# Substitutions in an antibody Fv directed at ClpS

The binder covers a mixed surface of loops and helices on ClpS, the ATP-dependent Clp protease adapter protein of Nitratidesulfovibrio vulgaris. An acidic loop bearing a tyrosine lies between a second loop and a helical patch whose hydrophobic side chains are bordered by charges.

Target sequence: MSNGPLAPGYDSDILVEDDVRLPRMYRVLLHNDDYTTMEFVVSILVEVFRKTAEQATAIMLAVHRDGVGECGVYTFEVAETKAAIVHARARREGYPLRCSTEEV

Starting Fv: VH: QVQLVQSGAEVKKPGSSVKVSCKASGYPFRYMEIHWVRQAPGQGLEWMGEIRIPKDEADYNQRFKGRVTITADESTSTAYMELSSLRSEDTAVYYCARLLNGIGRLMDIWGQGTLVTVSS VL: DIVMTQTPLSLSVTPGQPASISCRSSQSLVDFGELSYLHWYLQKPGQSPQLLIYEASNRFSGVPDRFSGSGSGTDFTLKISRVEAEDVGVYYCMQYLQSPFTFGQGTKLEIK

Predicted starting complex, target first:
């Protein structure tokens, strides 16, 4: 069902596709470092990115093995907010964990 | 690159204390986790404890907890291990190390070792 | 404490021949469903230990590919496919699953 002004389903029976109506999307990435624990990365993925424990473990292992793991895809404002939360939590625990965003 | 450089050899009397230093360079000290491992002559390796620098949190092998203190000084990028009430069986080479653990896979660094000899 | 048991404690090998070292832990070293919290170290004469194999099976940077690790859970093996003179030293397995971290007794490798 329709939500707010820009949600799908406004004037609900017609879908119009053009560049103005498709928001730019951003992937959020976690990067490895030599200090952050695996447990902390899993906790971030569960709590900030709402992953299941199994999903979080798989993404953490991608960070460990490949150097980078994708946390999710969001609109610009949501992606930037999540990256900021990751940085704030990491620095509070004394980790240099780095979170970046890039356009899809 | 990250380096761990330890203080020089020491000769101590039984009942005294020794404090070994471990100076880190090549990466911000504030994120490091420093471990201490010893090796008696002709013997294997024995983990003594660690300190997490950012939280100033130490964790000790219970075998040593009453006699070992691990500290750090961020202003000098130096970790310390102090062993008190020395006995002859504490004669060993003492290493500081950054052991590979966590999400990274690039850093496992050992100091050169510090010989501590305990004799009458 | 997790007890780490190495066999053999001493090994004498003809250059060019393979070598195999076993390490057993008193309990499983697995976490996150699949990671084995076991490292292999080499301590060459007069030197500090150096990491060879991390997480049971991964070669650390700069380690020759004649070194390989295998096993999971409680049983682990380090293999050297073709022993060279530079491989002389004492090999240790170490668990880092829980405090205190513990080492095997060491395996001294010598050239025949």
């Amino acid at each position: 069902m329709s939500n707010g002004p820009l949600a799908p389903g406004y004037d609900s029976d017609i879908l119009v596709e053009d560049d103005v109506r498709l928001p730019r999307m951003y992937r959020v990435l976690l990067h490895n470092d030599d200090y952050t624990t695996m447990e902390f990365v899993v906790s971030i993925l569960v709590e900030v990115f709402r992953k299941t424990a199994e999903q979080a473990t798989a993404i953490m292992l991608a960070v460990h093995r490949d150097g980078v793991g994708e946390c999710g895809v969001y609109t610009f404002e949501v992606a930037e907010t999540k990256a900021a939360i990751v940085h704030a939590r990491a620095r509070r625990e004394g980790y240099p964990l780095r979170c970046s965003t890039e356009e899809v | 690159q990250v380096q761990l450089v330890q203080s020089g050899a020491e000769v101590k009397k039984p009942g005294s204390s020794v404090k070994v230093s471990c100076k880190a360079s090549g990466y911000p000290f504030r994120y490091m986790e420093i471990h201490w491992v010893r090796q008696a002559p002709g013997q294997g390796l024995e983990w003594m404890g660690e300190i997490r620098i950012p939280k100033d949190e130490a964790d000790y092998n219970q075998r040593f907890k009453g006699r070992v203190t691990i500290t750090a000084d961020e202003s000098t990028s130096t970790a310390y291990m102090e062993l008190s009430s020395l006995r002859s069986e504490d004669t060993a080479v003492y290493y500081c190390a950054r052991l590979l653990n966590g999400i990274g896979r690039l850093m496992d660094i050992w100091g050169q070792g510090t010989l501590v000899t305990v004799s009458s | 404490d997790i007890v780490m048991t190495q066999t053999p404690l001493s090994l004498s090998v003809t250059p060019g021949q393979p070598a195999s070292i076993s390490c057993r832990s008193s309990q499983s070293l697995v976490d996150f469903g699949e990671l084995s919290y076991l490292h292999w170290y080499l301590q060459k004469p007069g030197q500090s230990p150096q990491l060879l194999i991390y997480e049971a099976s991964n070669r650390f940077s700069g380690v020759p590919d004649r070194f390989s690790g295998s096993g999971s859970g409680t049983d682990f093996t380090l293999k050297i496919s073709r022993v060279e003179a530079e491989d002389v030293g004492v090999y240790y397995c170490m668990q880092y699953l829980q405090s205190p971290f513990t080492f095997g007794q060491g395996t001294k490798l010598e050239i025949k």

All structures and changes in binding described here are computed, not measured. Numbering is sequential along each chain. HC and LC mark the binder's heavy and light chains, and unprefixed residues belong to ClpS. Each mutant is compared with the parent sequence, the best design so far.

## HC Y31D/R52K

HC Y31 rests against Y35, G94, Y95 and P96, while HC R52 touches Y95 and hydrogen-bonds to the E93 backbone. After HC Y31D/R52K, the binder shows a large predicted loss in affinity. No reliable pose emerges, but losing the aromatic ring that spans both target loops is a plausible cause.

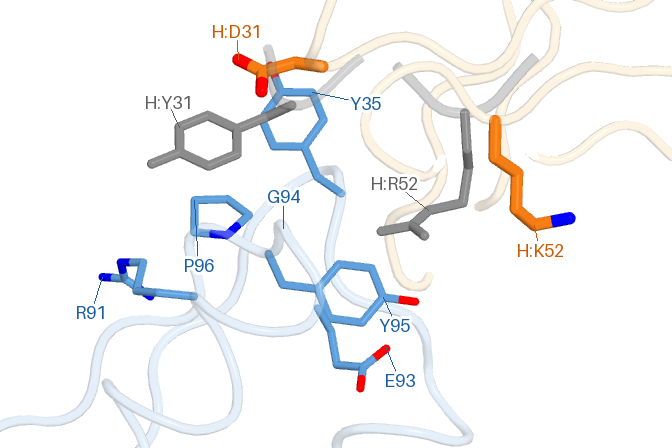
HC Y31D/R52K near Y35, E93 and Y95, with old side chains gray, new ones orange and target residues blue. Only one of the repeated predictions is pictured each time, with dashes for its possible hydrogen bonds; the text follows the consensus of the predictions, so the two can differ.

## HC E57I/L106D

HC E57 has no steady contact, and HC L106 hydrogen-bonds to D34 through its backbone. HC E57I/L106D is expected to lower affinity sharply. The binder cannot be placed with confidence, so contacts do not explain the loss.

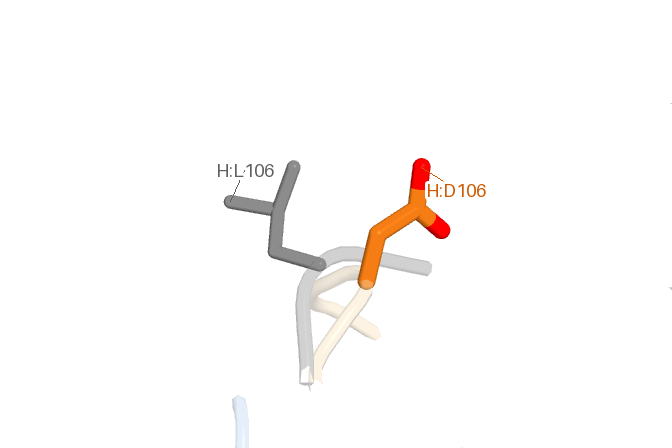
HC L106D, with the old binder laid onto the new pose and no target residue close enough to draw.

## LC L35V/E55A

LC L35 lies against M38 and L61, and LC E55 hydrogen-bonds to H64. The predicted interface for LC L35V/E55A is far worse than that of the parent sequence. The pose is uncertain, though the shorter side chains may fail to reach the helices.

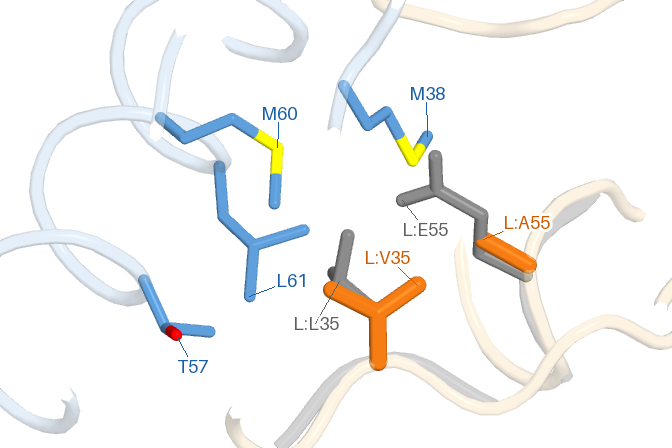
LC L35V/E55A with M38, M60 and L61, the old binder laid onto the new pose.

## HC R98Y/L106R

HC R98 and the HC L106 backbone both hydrogen-bond to D34. With HC R98Y/L106R, the binder is predicted to bind about equally well. The tyrosine keeps the bond to the D34 backbone and meets Y35, while the new arginine forms a salt bridge with D34. Lost packing elsewhere, on Y35 and D33, may offset these gains.

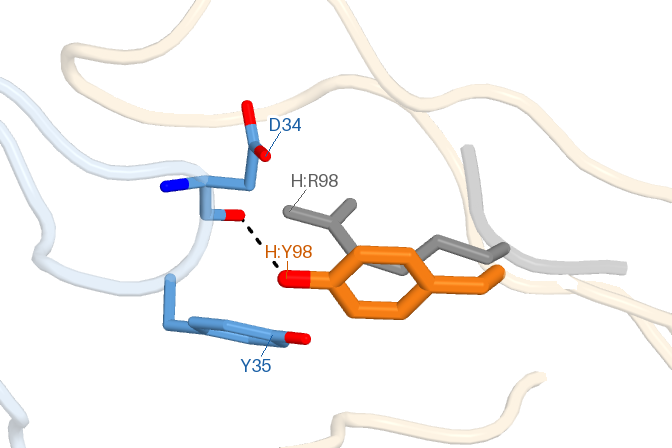
HC R98Y beside D34 and Y35.

## HC Y27H/LC F32M

HC Y27 touches Y35, and LC F32 covers M38, E39, V42, T57 and M60. After HC Y27H/LC F32M, predicted affinity is on a par with the parent sequence. The histidine only grazes Y35, the methionine retains E39 and M60, and LC E34 loses its salt bridge to R65. A flexible hydrophobic side chain apparently suffices on this patch.

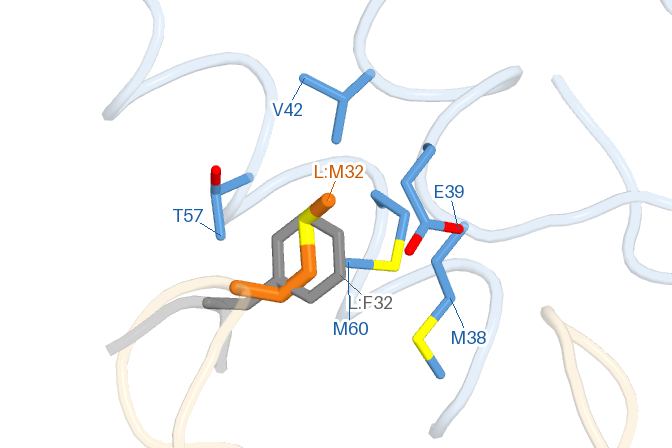
LC F32M with M38, E39, V42, T57 and M60.

## HC R98H/M107Y

HC R98 bonds to the D34 backbone, and HC M107 contacts D34 and Y35. HC R98H/M107Y is expected to leave affinity intact. The histidine preserves the hydrogen bond and picks up Y35, while the tyrosine touches only D34, so coverage of the loop seems merely redistributed.

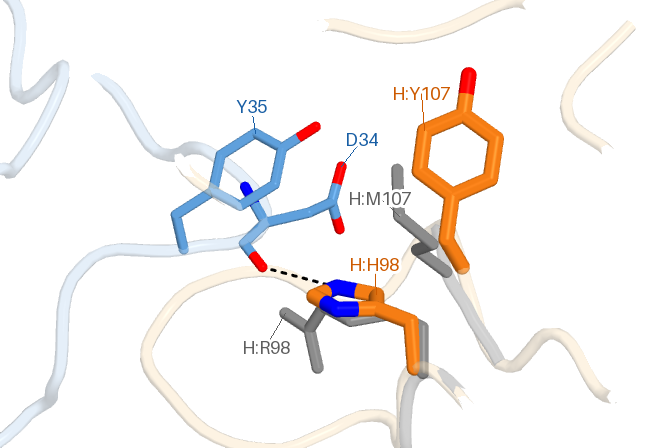
HC R98H/M107Y beside D34 and Y35.

## HC L106D/LC D31K

HC L106 offers its backbone to D34, while LC D31 sits near the like charge of E39. The predicted interface for HC L106D/LC D31K is far better, and this mutant replaces the starting Fv as the parent sequence.

The lysine forms a salt bridge with E39, which also gains a hydrogen bond from LC Y37. Since HC D106 brings its own negative charge close to D34, relief of repulsion at E39 is the likelier source of the gain, although neither substitution is tested alone.

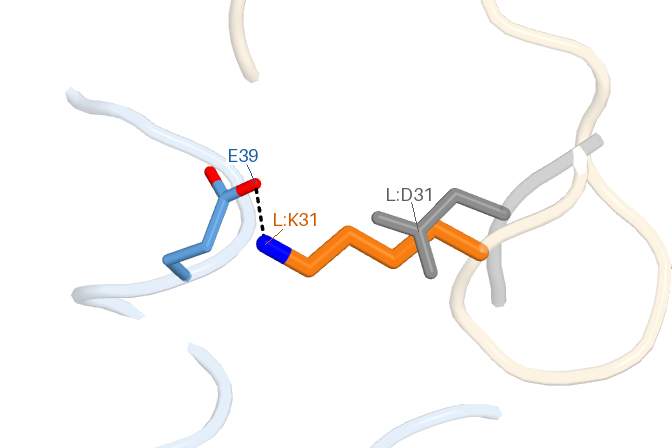
LC D31K beside E39.

## HC P54A/M107L

HC P54 touches G94, and HC M107 now contacts only D34. If HC P54A/M107L is made, modelled binding stays about the same. The alanine still meets G94 and the leucine reaches D34 and Y35, suggesting that similar nonpolar groups serve equally well.

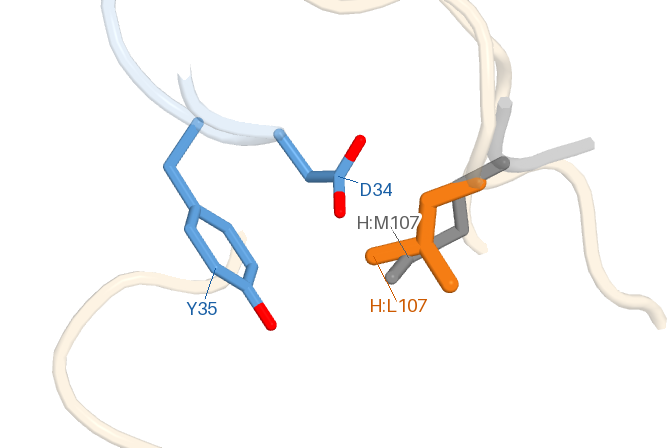
HC M107L beside D34 and Y35.

## LC Y54N/E55F

The framework residue LC Y54 brushes H64, to which LC E55 hydrogen-bonds. After LC Y54N/E55F, predicted affinity falls steeply. The asparagine makes no steady contact, and the phenylalanine lies against M38 and H64 without the hydrogen bond. HC contacts with Y35, T36 and E93 also disappear, so the ring may both deprive H64 of a polar partner and shift the binder.

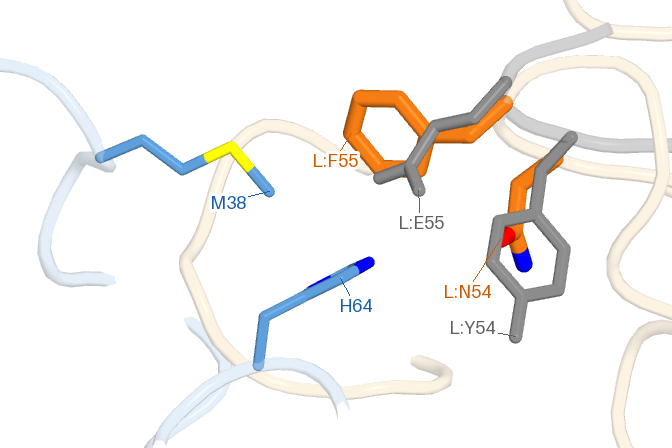
LC Y54N/E55F with M38 and H64.

## HC M107S/LC F32H

HC M107 rests on D34, and LC F32 on the patch around M38 and M60. HC M107S/LC F32H is expected to lower affinity greatly. No dependable pose results. Both substitutions make a hydrophobic side chain polar, and either could undermine packing.

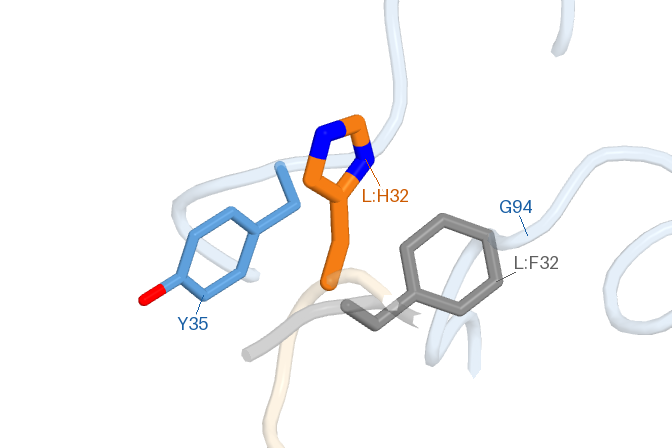
LC F32H with Y35 and G94, the old binder laid onto the new pose.

## HC R52N/I103N

HC R52 contacts E93 and Y95, while HC I103 nestles among N32, D33, T36, M38, V41 and V63. The modelled interface for HC R52N/I103N is far worse than that of the parent sequence. Its geometry is unresolved, but burying a polar amide in the isoleucine's partly hydrophobic pocket is probably costly.

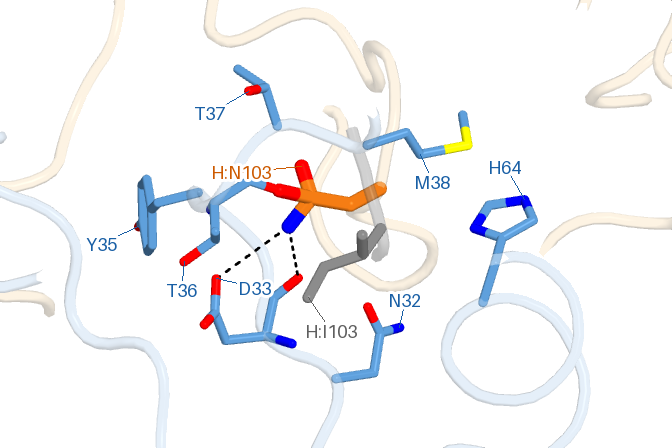
HC I103N with N32, D33, T36, M38 and H64.

## HC G102K/LC E34D

HC G102 skims T36, T37, M38 and H64, while LC E34 touches L61 and pairs with R65. With HC G102K/LC E34D, the binder is predicted to bind better, and both substitutions are carried forward.

The lysine lies along D34, Y35, T36 and T37, the aspartate keeps the salt bridge, and HC I103 gains M60 and H64. This added packing appears to outweigh the losses, which include the contacts of HC R52 with E93 and Y95.

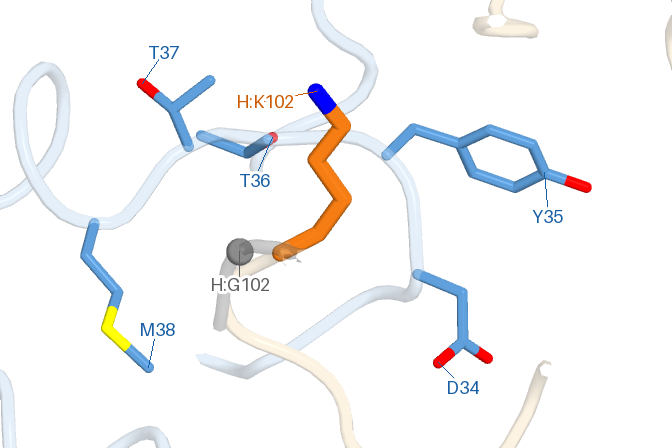
HC G102K with target residues D34 through M38.

## HC P28G/LC Y37F

HC P28 only grazes Y35, as LC Y37 does M38 and E39. After HC P28G/LC Y37F, the binder shows a slight predicted gain in affinity and becomes the parent sequence. The new residues remain marginal to Y35 and M38 respectively, leaving the gain unexplained by contacts.

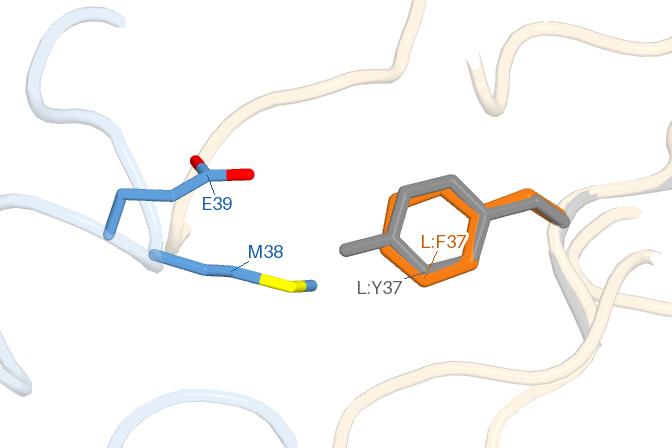
LC Y37F near M38 and E39.

## HC R98H/LC E55Q

HC R98 bonds to the D34 backbone and touches Y35, while LC E55 bonds to H64. HC R98H/LC E55Q is expected to leave affinity unchanged. All these contacts survive, suggesting that H64 needs a hydrogen-bonding partner more than a negative charge.

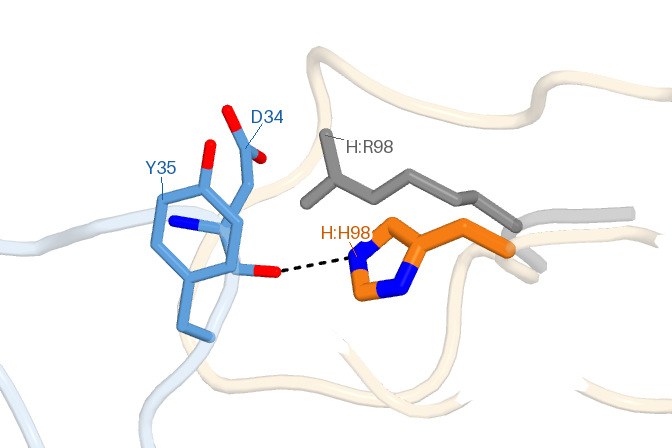
HC R98H beside D34 and Y35.

## HC K55H/LC K31N

HC K55 lightly touches R92 and E93, and LC K31 pairs with E39. The predicted interface for HC K55H/LC K31N roughly equals that of the parent sequence. The histidine hydrogen-bonds to the R92 backbone, while the asparagine has no steady contact. Either the new bond compensates, or avoiding an acid beside E39 matters more than the salt bridge.

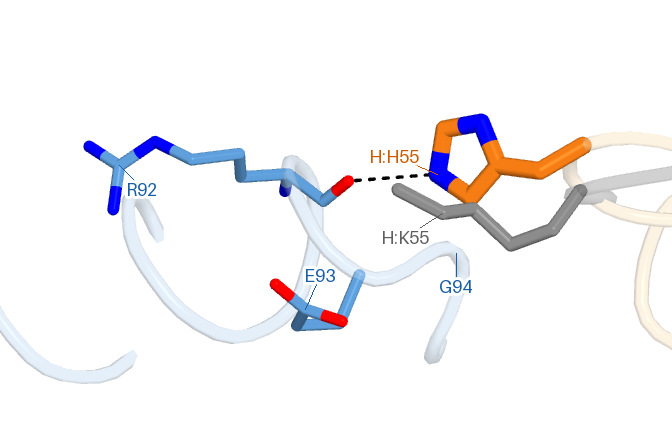
HC K55H near R92, E93 and G94.

## HC R30H/M107L

HC R30 makes no lasting contact, and HC M107 touches D34. If HC R30H/M107L is made, the binder is predicted to bind about as well. The histidine stays unengaged and the leucine keeps D34, consistent with a conservative exchange.

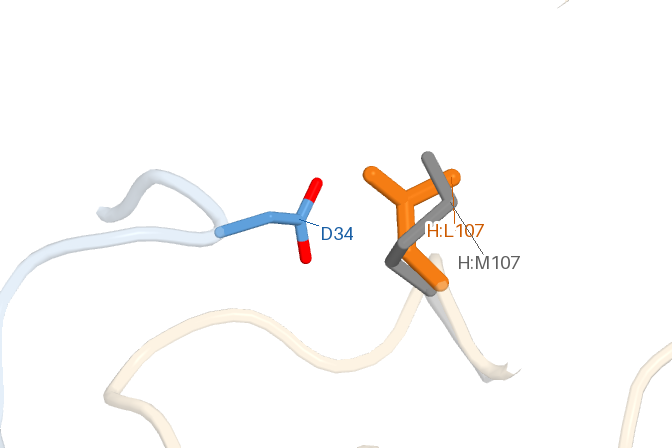
HC M107L beside D34.

## HC K102W/M107T

HC K102 runs from D34 to T37, and HC M107 rests on D34. After HC K102W/M107T, the binder shows a slight predicted loss in affinity. Both new residues hydrogen-bond to D34, but the tryptophan gives up T36 and T37, which may cost more than the bonds return.

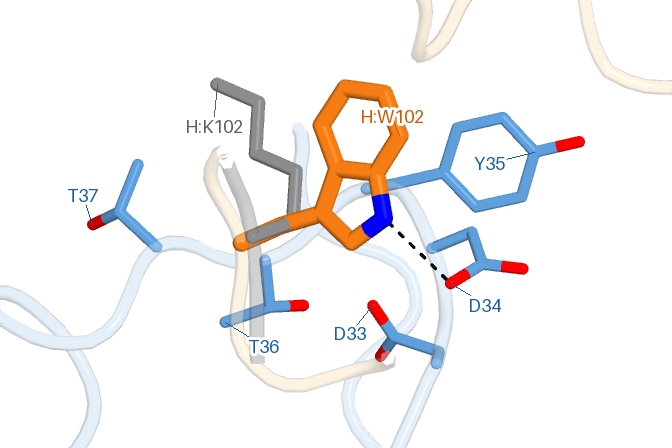
HC K102W with target residues D33 through T37.

## What ClpS favors in a binder

The best design carries HC P28G/G102K/L106D and LC D31K/E34D/Y37F, and is predicted to bind far better than the starting Fv.

Final Fv: VH: QVQLVQSGAEVKKPGSSVKVSCKASGYGFRYMEIHWVRQAPGQGLEWMGEIRIPKDEADYNQRFKGRVTITADESTSTAYMELSSLRSEDTAVYYCARLLNKIGRDMDIWGQGTLVTVSS VL: DIVMTQTPLSLSVTPGQPASISCRSSQSLVKFGDLSFLHWYLQKPGQSPQLLIYEASNRFSGVPDRFSGSGSGTDFTLKISRVEAEDVGVYYCMQYLQSPFTFGQGTKLEIK

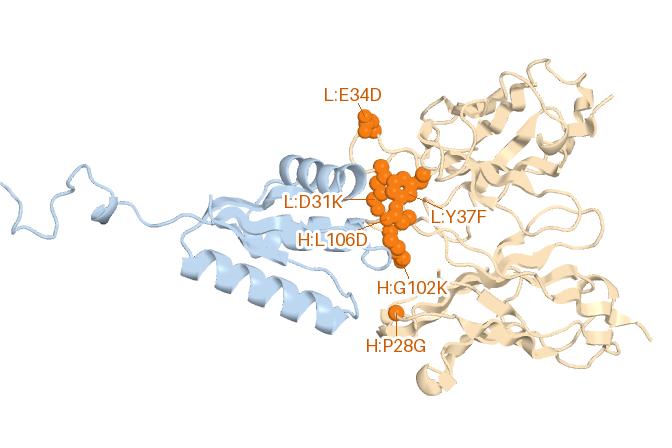
The final complex, with ClpS pale blue, the binder pale orange and side chains that differ from the start as orange spheres.

Because the substitutions come in pairs, preferences at single positions remain inferences. The predictions favor an interface centered on the third HC binding loop. Hydrophobic HC I103 fills the pocket by M38, V41 and V63, its backbone and that of HC G104 bond to T36 and D33, and HC R105 engages H64 and R65. A long, flexible side chain at HC 102 follows the acidic loop.

Around this core, the predictions favor an aromatic ring at HC 31, hydrophobic bulk at LC 32 and LC 35, glutamate or glutamine at LC 55, and a positive or neutral residue at LC 31. An acid at LC 34 pairs with R65, though that bridge appears dispensable. HC 98 accepts arginine, histidine or tyrosine, and HC 107 accepts methionine, leucine or tyrosine.

The predictions disfavor an acid facing E39, polar replacements at HC 103 or LC 32, and removal of the HC 31 ring or the LC 55 hydrogen bond. Extra polar bonds to D34 bring no evident predicted benefit.